# Designing a minibinder for spore protein YkvP

The target is spore protein YkvP from *Anaerosolibacter carboniphilus*.

Target sequence: MVLIGNGGREWKSYRKDSVQILLKPLVERGYNIAIWGKRWDHFNEELMGFKIPPHMLKGELPYEETNKVYNSARIILGLQNDHDMLTSRTFEVMGSGGFLLTVPTQSVTKMFTNNVHLCCASSPEDTVNLVNYFLKNTSARQEIALNGQREVYLKHSYKERARQILDFCSLVERN

Starting minibinder: MTQIKQESGMIIVLLAKYIPNMTPSLARDILKFQRYAEKEDDKSAKKLLKKIIKKYGLTKKELEDMADNVDSFDDILDELQ

Predicted starting complex, target first:
């Protein structure tokens, strides 16, 4: 399993909760996890209530290598930070055809369908149950990853929101 | 596709979110950023984003929110600190 994403600066947002739902239960049970990103070596164990074994920390991953990691991992853990916004990593994982296990924030459930495009864990126990199931059930995992990839390319991106803002910028600049 | 080009839509949405008024100055800066992103000129795009942060006075909380959601912006914030 893989987590690609930077550690929190202050660990105050929902990012703390998503780490405790997705990562903590798997680390405590000794699952095979590779963690890529900045600031994991500054992980606040006291605040978060668990330790990350140093062998799980892989350091920064060059952007050009990310798709290879997403396609080689069976399950990708996707942190979220806000209820009303998705991380850029969410779109990269799913767009690359990776299987995403994340948390059911408002933005996730508004844009994607649980168990169709991705999977959501609402608790640490959900995380363990979903991981155990999808490590064994390759066909179900691959079908969800394919559906999620199609959905990202067809319907759900920040492209349309940005296009509307850019159109407004052009109007404002002319006036 | 470079990381900035991939994330440019999210960056534009966040800039419009955290800078309260769409002035002609902001509109020009956003359009210029989009042109650098489309050219895959990440160096110029990052330089412009640093200038936008200073020019419009984004708060520490706003910058951290952007960095948490957009990985290329996390790199930019590290370079400013």
């Amino acid at each position: 399993m893989v987590l690609i994403g930077n550690g929190g600066r202050e660990w105050k947002s929902y990012r703390k909760d998503s780490v405790q739902i997705l990562l903590k239960p798997l680390v405590e049970r000794g699952y095979n996890i590779a963690i890529w990103g900045k600031r994991w070596d500054h992980f606040n164990e006291e605040l978060m209530g668990f330790k990350i074994p140093p062998h799980m920390l892989k350091g920064e991953l060059p952007y050009e290598e990310t798709n290879k990691v997403y396609n080689s991992a069976r399950i990708i853990l996707g942190l979220q930070n806000d209820h009303d916004m998705l991380t850029s990593r969410t779109f990269e994982v799913m767009g690359s055809g990776g299987f995403l296990l994340t948390v059911p924030t408002q933005s996730v459930t508004k844009m994607f369908t649980n168990n169709v495009h991705l999977c959501c864990a609402s608790s640490p126990e959900d995380t363990v149950n979903l991981v155990n199931y999808f490590l064994k059930n390759t066909s179900a995992r691959q079908e969800i990853a394919l559906n999620g990839q199609r959905e990202v390319y067809l319907k759900h991106s920040y492209k349309e929101r940005a296009r509307q803002i850019l159109d407004f910028c052009s109007l404002v600049e002319r006036n | 596709m470079t990381q900035i080009k991939q994330e440019s839509g999210m960056i534009i949405v966040l800039l419009a979110k955290y800078i309260p008024n769409m002035t002609p100055s902001l509109a020009r800066d956003i359009l210029k950023f989009q042109r650098y992103a489309e050219k895959e000129d990440d160096k110029s795009a990052k330089k412009l984003l640093k200038k936008i942060i200073k020019k419009y006075g984004l708060t520490k909380k706003e910058l951290e929110d952007m960095a948490d959601n957009v990985d290329s912006f996390d790199d930019i914030l590290d370079e400013l600190q």

All structures and binding changes here are computer predictions, not measurements.

## 1. D68K and D78Y

Q: In helix 4, binder D68 hydrogen-bonds through backbone to target R15 and N81. In helix 5, D78 forms salt bridges with target R9, K38 and R39. What do D68K and D78Y do together?

A: Little change in binding is predicted. K68 keeps the N81 bond, while Y78 lies against target R39 and H42. That packing may offset the lost salt bridges. The starting design stays.

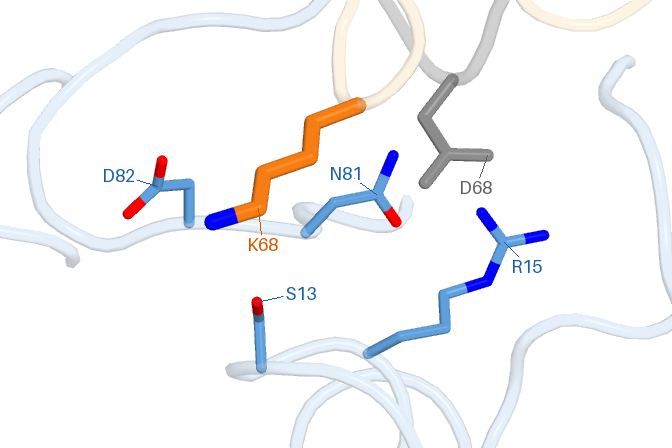
D68K near target R15, N81 and D82, with the old side chain gray, the new one orange and target residues blue. Each close-up shows one of several predicted models, with close polar atoms joined by dashes; the discussion ignores those that don't recur across predictions.

## 2. A67V

Q: Binder A67, in helix 4, only grazes target R9. How does A67V fare?

A: This is expected to be a much weaker binder. No reliable bound structure emerges, perhaps because branched valine needs more room than alanine.

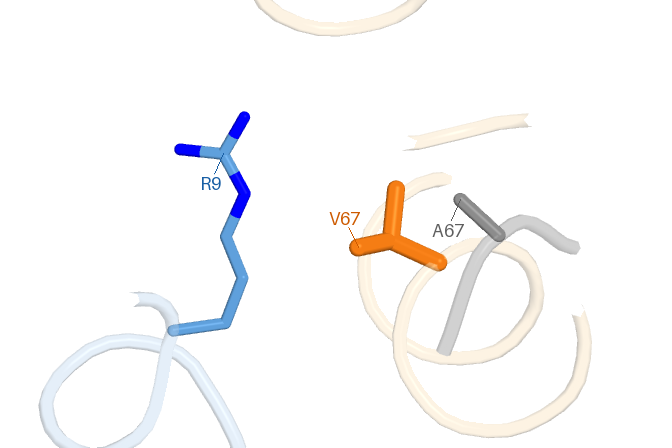
A67V beside target R9.

## 3. D78R

Q: Binder D78 pairs with target R9, K38 and R39. What happens with D78R?

A: The predicted effect is strongly negative. The salt bridges vanish, and arginine brings its positive charge close to target R39. Repulsion, which the earlier tyrosine avoids, is the likely cost.

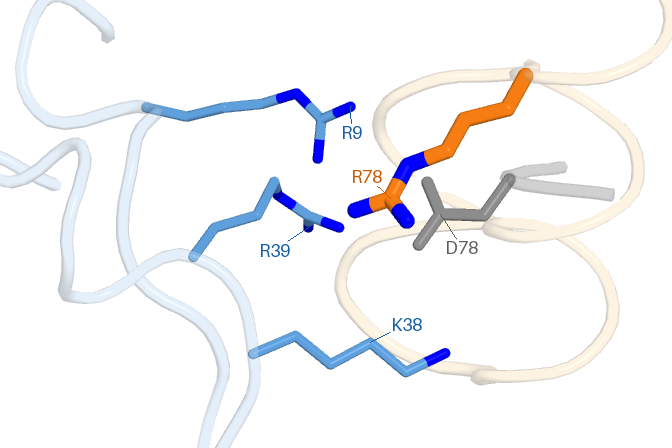
D78R with target R9, K38 and R39.

## 4. V70A

Q: Binder V70, in the loop between helices 4 and 5, brushes target S88. What does V70A do?

A: Predicted binding is about the same, so valine stays. Alanine still brushes S88. Nearby, binder D68 gains a salt bridge to target R9 and N69 loses contact with target M85, shifts that may cancel.

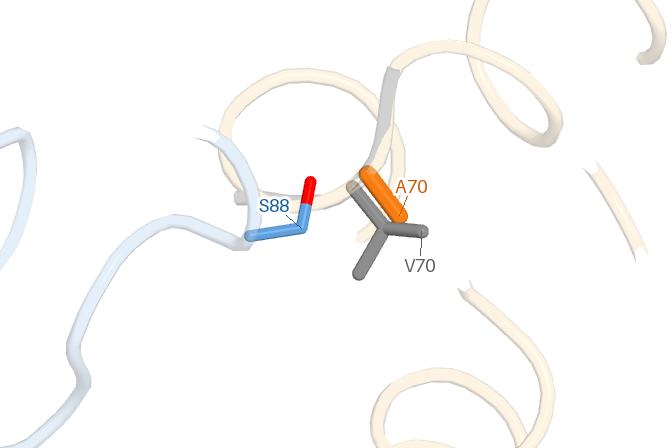
V70A beside target S88.

## 5. A67Q

Q: Binder A67 sits just within reach of target R9. What about the longer, polar side chain of A67Q?

A: The mutation is expected to hurt badly. As with valine, the binder cannot be placed with confidence, suggesting that size matters here more than polarity.

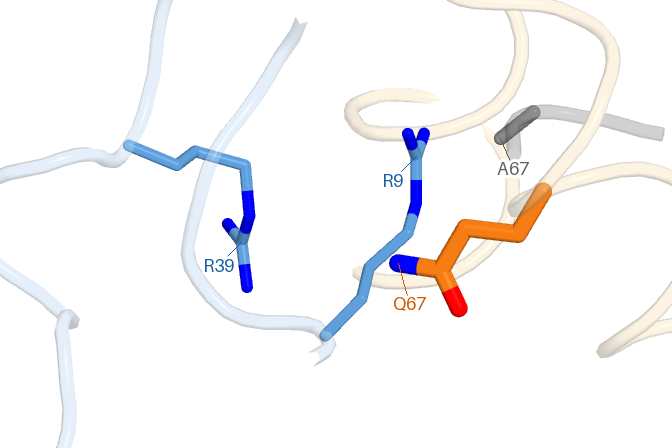
A67Q near target R9 and R39.

## 6. Q6N

Q: Binder Q6, in helix 1, makes only glancing contact with target Y63 and E92. What follows from shortening it with Q6N?

A: This design is expected to be a stronger binder and becomes the best design so far. Asparagine hydrogen-bonds to Y63, probably because the shorter side chain holds its amide at a more suitable distance.

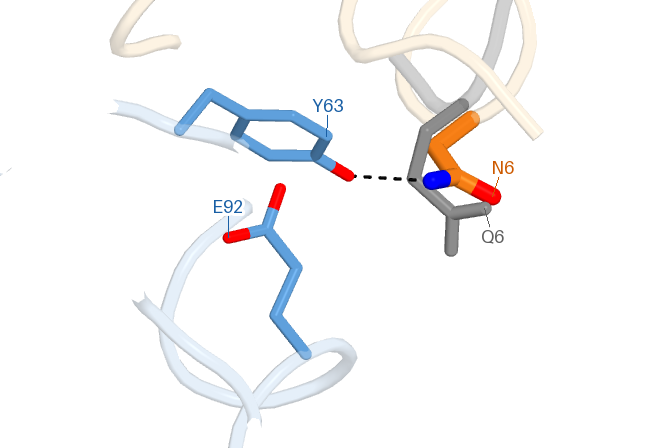
Q6N with target Y63 and E92.

## 7. D71E

Q: In helix 5, binder D71 has a salt bridge to target R89 and a backbone hydrogen bond with S88, and lies near acidic E92. Does D71E change things?

A: The predicted effect is roughly neutral, so aspartate stays. Glutamate keeps both bonds and adds one to target N6, while binder D74 loses a backbone bond with target R9. Either acid seems to suit R89.

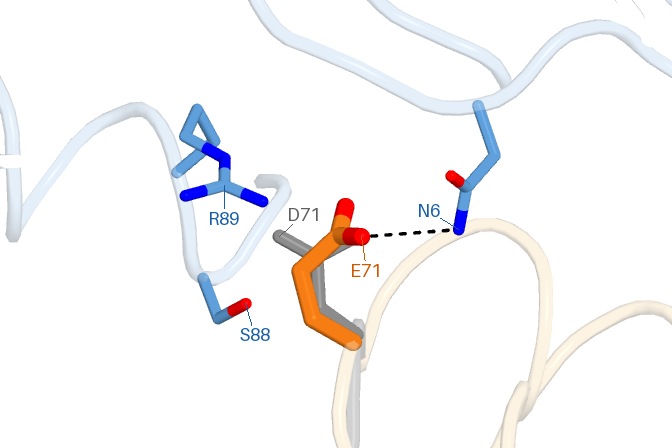
D71E with target N6, S88 and R89.

## 8. N69Q

Q: Binder N69, in helix 4, hydrogen-bonds to target D82, rests against M85 and pairs backbones with S88. How does N69Q compare?

A: A much weaker binder is expected. Glutamine keeps the M85 and S88 contacts but loses D82, and binder E7 and D71 lose their bonds to S88. The extra length may unsettle this polar network.

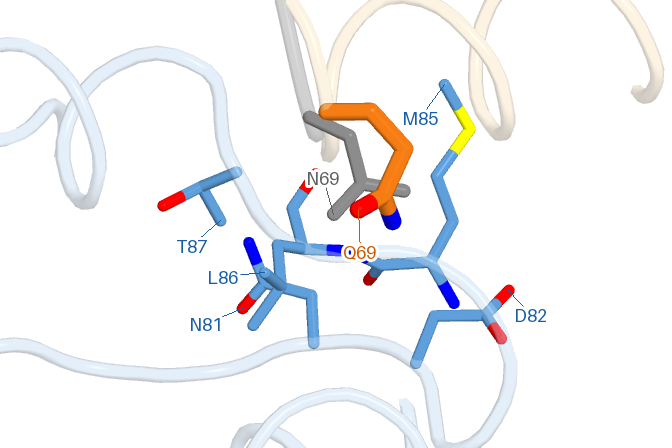
N69Q among target N81, D82, M85, L86 and T87.

## 9. Q3L

Q: Binder Q3, in helix 1, leans on target Y63. What does hydrophobic Q3L do?

A: It is expected to hurt. Leucine leans on Y63 too, so the contacts do not explain the difference.

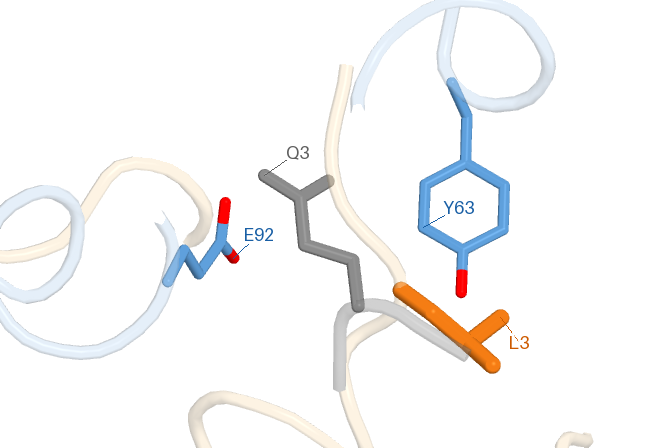
Q3L near target Y63 and E92.

## 10. Q3E and E7S

Q: Binder Q3 contacts target Y63, while E7, a helical turn away, hydrogen-bonds to target S88 near acidic E92. How do Q3E and E7S fare together?

A: The predicted effect is negative. E3 still meets Y63, but S7 has no lasting contact with the target. Losing the S88 bond may outweigh relief from E92, though the new charge at position 3 could also matter.

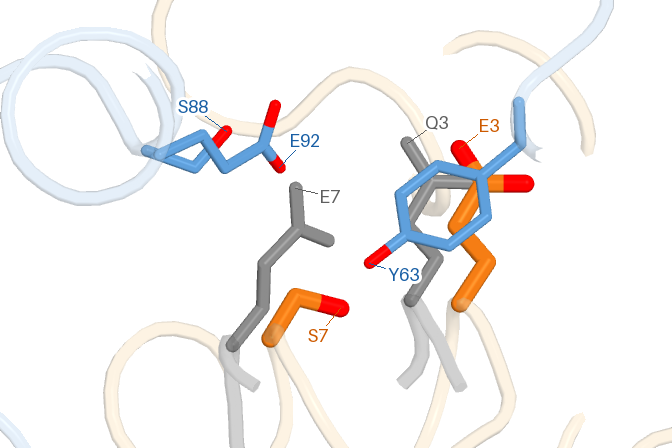
Q3E and E7S with target Y63, S88 and E92.

## 11. T2L and A67E

Q: Binder T2, in the N-terminal loop, skims target Y63, and A67 skims target R9. What happens with T2L and A67E?

A: The pair is expected to hurt severely, and no dependable complex is predicted. Glutamate could in principle pair with R9, but the result fits crowding at position 67. A contribution from T2L cannot be excluded.

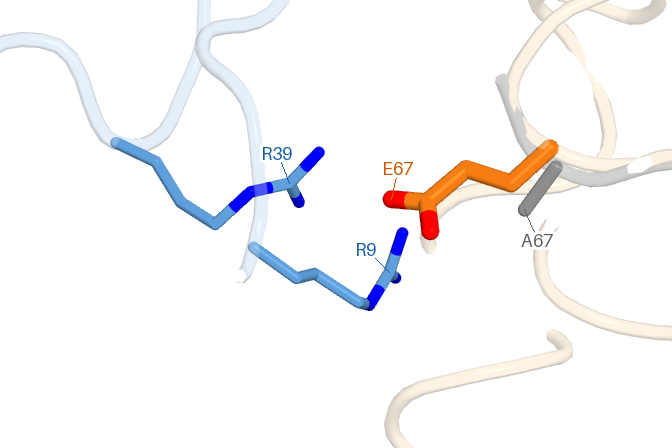
A67E laid onto the earlier design's pose, near target R9 and R39.

## 12. T2S and E7Q

Q: Binder T2 lightly contacts target Y63, and E7 bonds to target S88 beside the like-charged E92. What do T2S and E7Q do?

A: Together they are expected to help, giving a new best design so far. S2 remains peripheral, while Q7 hydrogen-bonds to both S88 and E92. An amide plausibly turns repulsion into attraction, although neither mutation is tested alone.

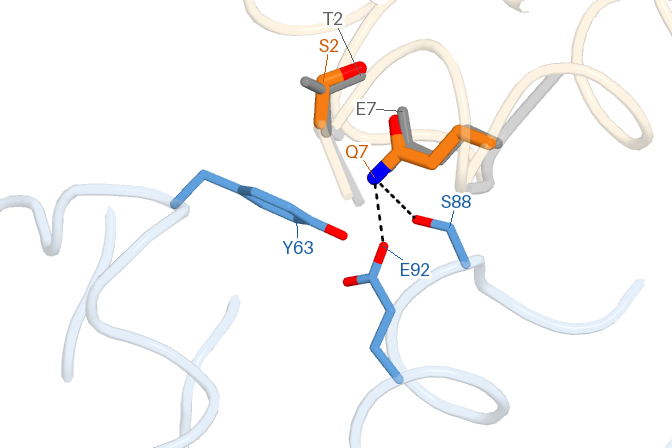
T2S and E7Q with target Y63, S88 and E92.

## 13. N6E and N69Q

Q: Binder N6 hydrogen-bonds to target Y63, and N69 engages target D82, M85 and S88. What if N6E and N69Q are combined?

A: This is expected to be a weaker binder. E6 touches Y63 without the hydrogen bond. Q69 keeps its backbone pairing with S88 but trades D82 and M85 for target H83. Either lost hydrogen bond could contribute.

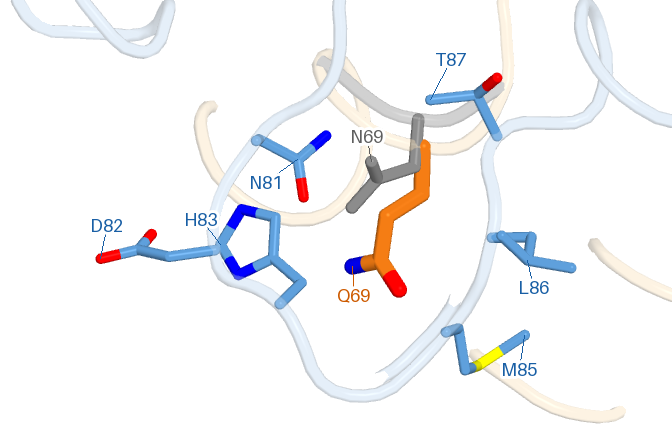
N69Q near target D82, H83 and M85.

## 14. D74Y

Q: Binder D74, in helix 5, hydrogen-bonds to target N6 and forms salt bridges with R9, K38 and R39. How does D74Y do?

A: Its predicted effect is negative. Tyrosine lies against the same residues and bonds to the backbone of target G7, but that apparently cannot replace a negative charge in this basic patch.

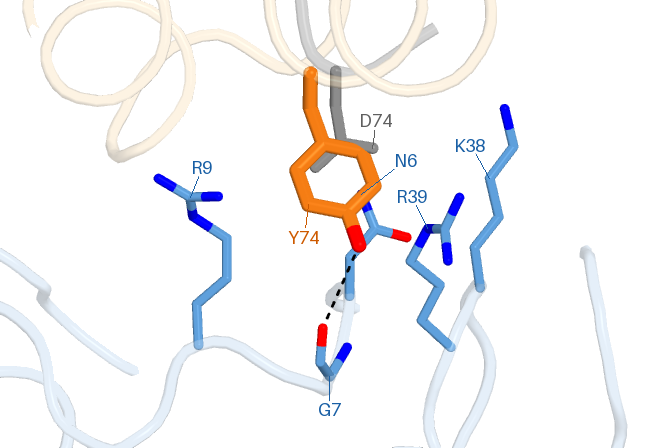
D74Y among target N6, G7, R9, K38 and R39.

## 15. V70A

Q: In the best design so far, binder V70 brushes target M85 as well as S88. What does V70A do in this setting?

A: Here it is expected to hurt greatly, unlike in design 4. Alanine reaches only S88, binder N69 loses target M85, and D71 no longer rests against target R89. These modest shifts do not fully explain why the two backgrounds differ.

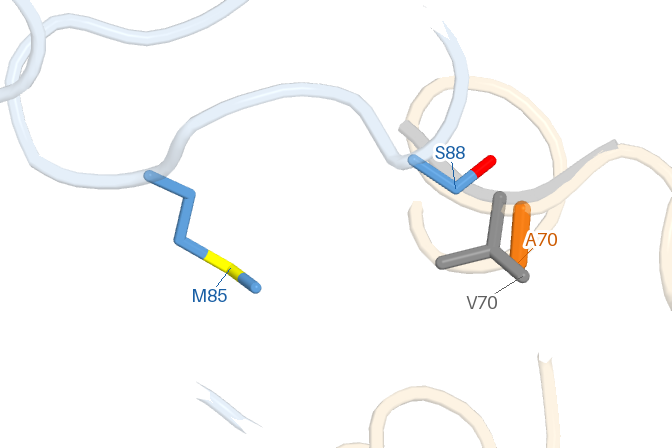
V70A with target M85 and S88.

## 16. V70L

Q: Binder V70 has light contact with target M85 and S88. What about the larger side chain of V70L?

A: A much weaker binder is expected. Leucine also misses M85, and binder D71 again loses its packing against target R89. In this background, valine's shape may help position the loop.

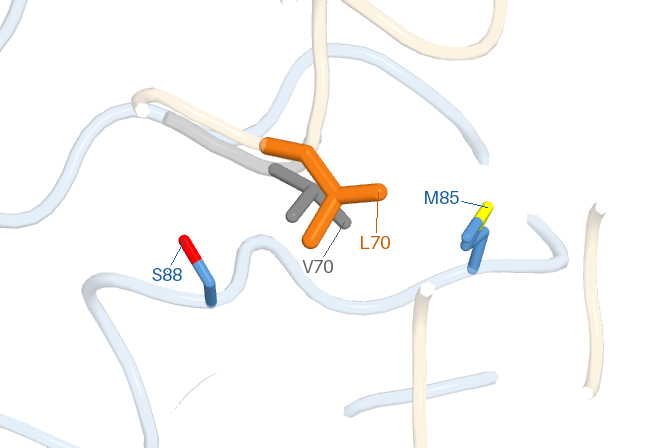
V70L with target M85 and S88.

## What YkvP wants from a binder

Design 12 is the best overall. It carries T2S, Q6N and E7Q, and is expected to be a much stronger binder than the start, with a confidently predicted interface.

Final sequence: MSQIKNQSGMIIVLLAKYIPNMTPSLARDILKFQRYAEKEDDKSAKKLLKKIIKKYGLTKKELEDMADNVDSFDDILDELQ

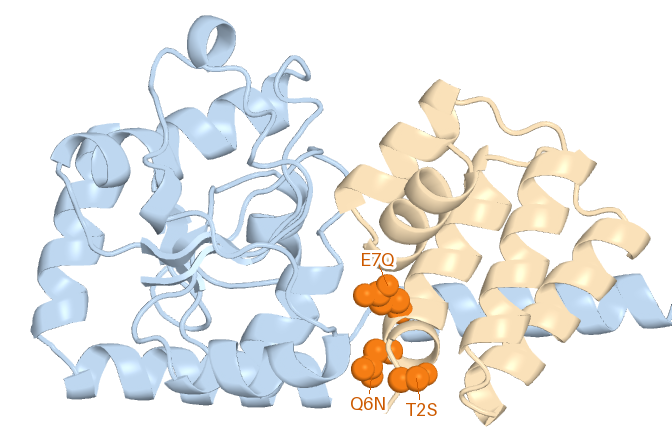
The final complex, with the target pale blue, the binder pale orange and the changed side chains as orange spheres.

In the models, binder M10, I12, V13, M22, A27 and L31 help cover a largely hydrophobic target surface that includes M85, F91, Y158, I165, C169 and V172. These binder positions were never varied, so their importance is inferred from contacts alone.

The predictions favor neutral amides on helix 1: Q3 and N6 against target Y63, and Q7 between target S88 and E92. They also favor binder N69 for its bond to target D82, an acid at position 71 facing target R89, and D74 in the target's basic R9, K38 and R39 patch. Binder D78 suits that patch too, though tyrosine is tolerated there alongside D68K.

The predictions argue against enlarging binder A67, lengthening N69, putting leucine at position 3, removing the charge at 74 or placing a positive charge at 78. Once helix 1 carries the final mutations, they also favor leaving V70 alone.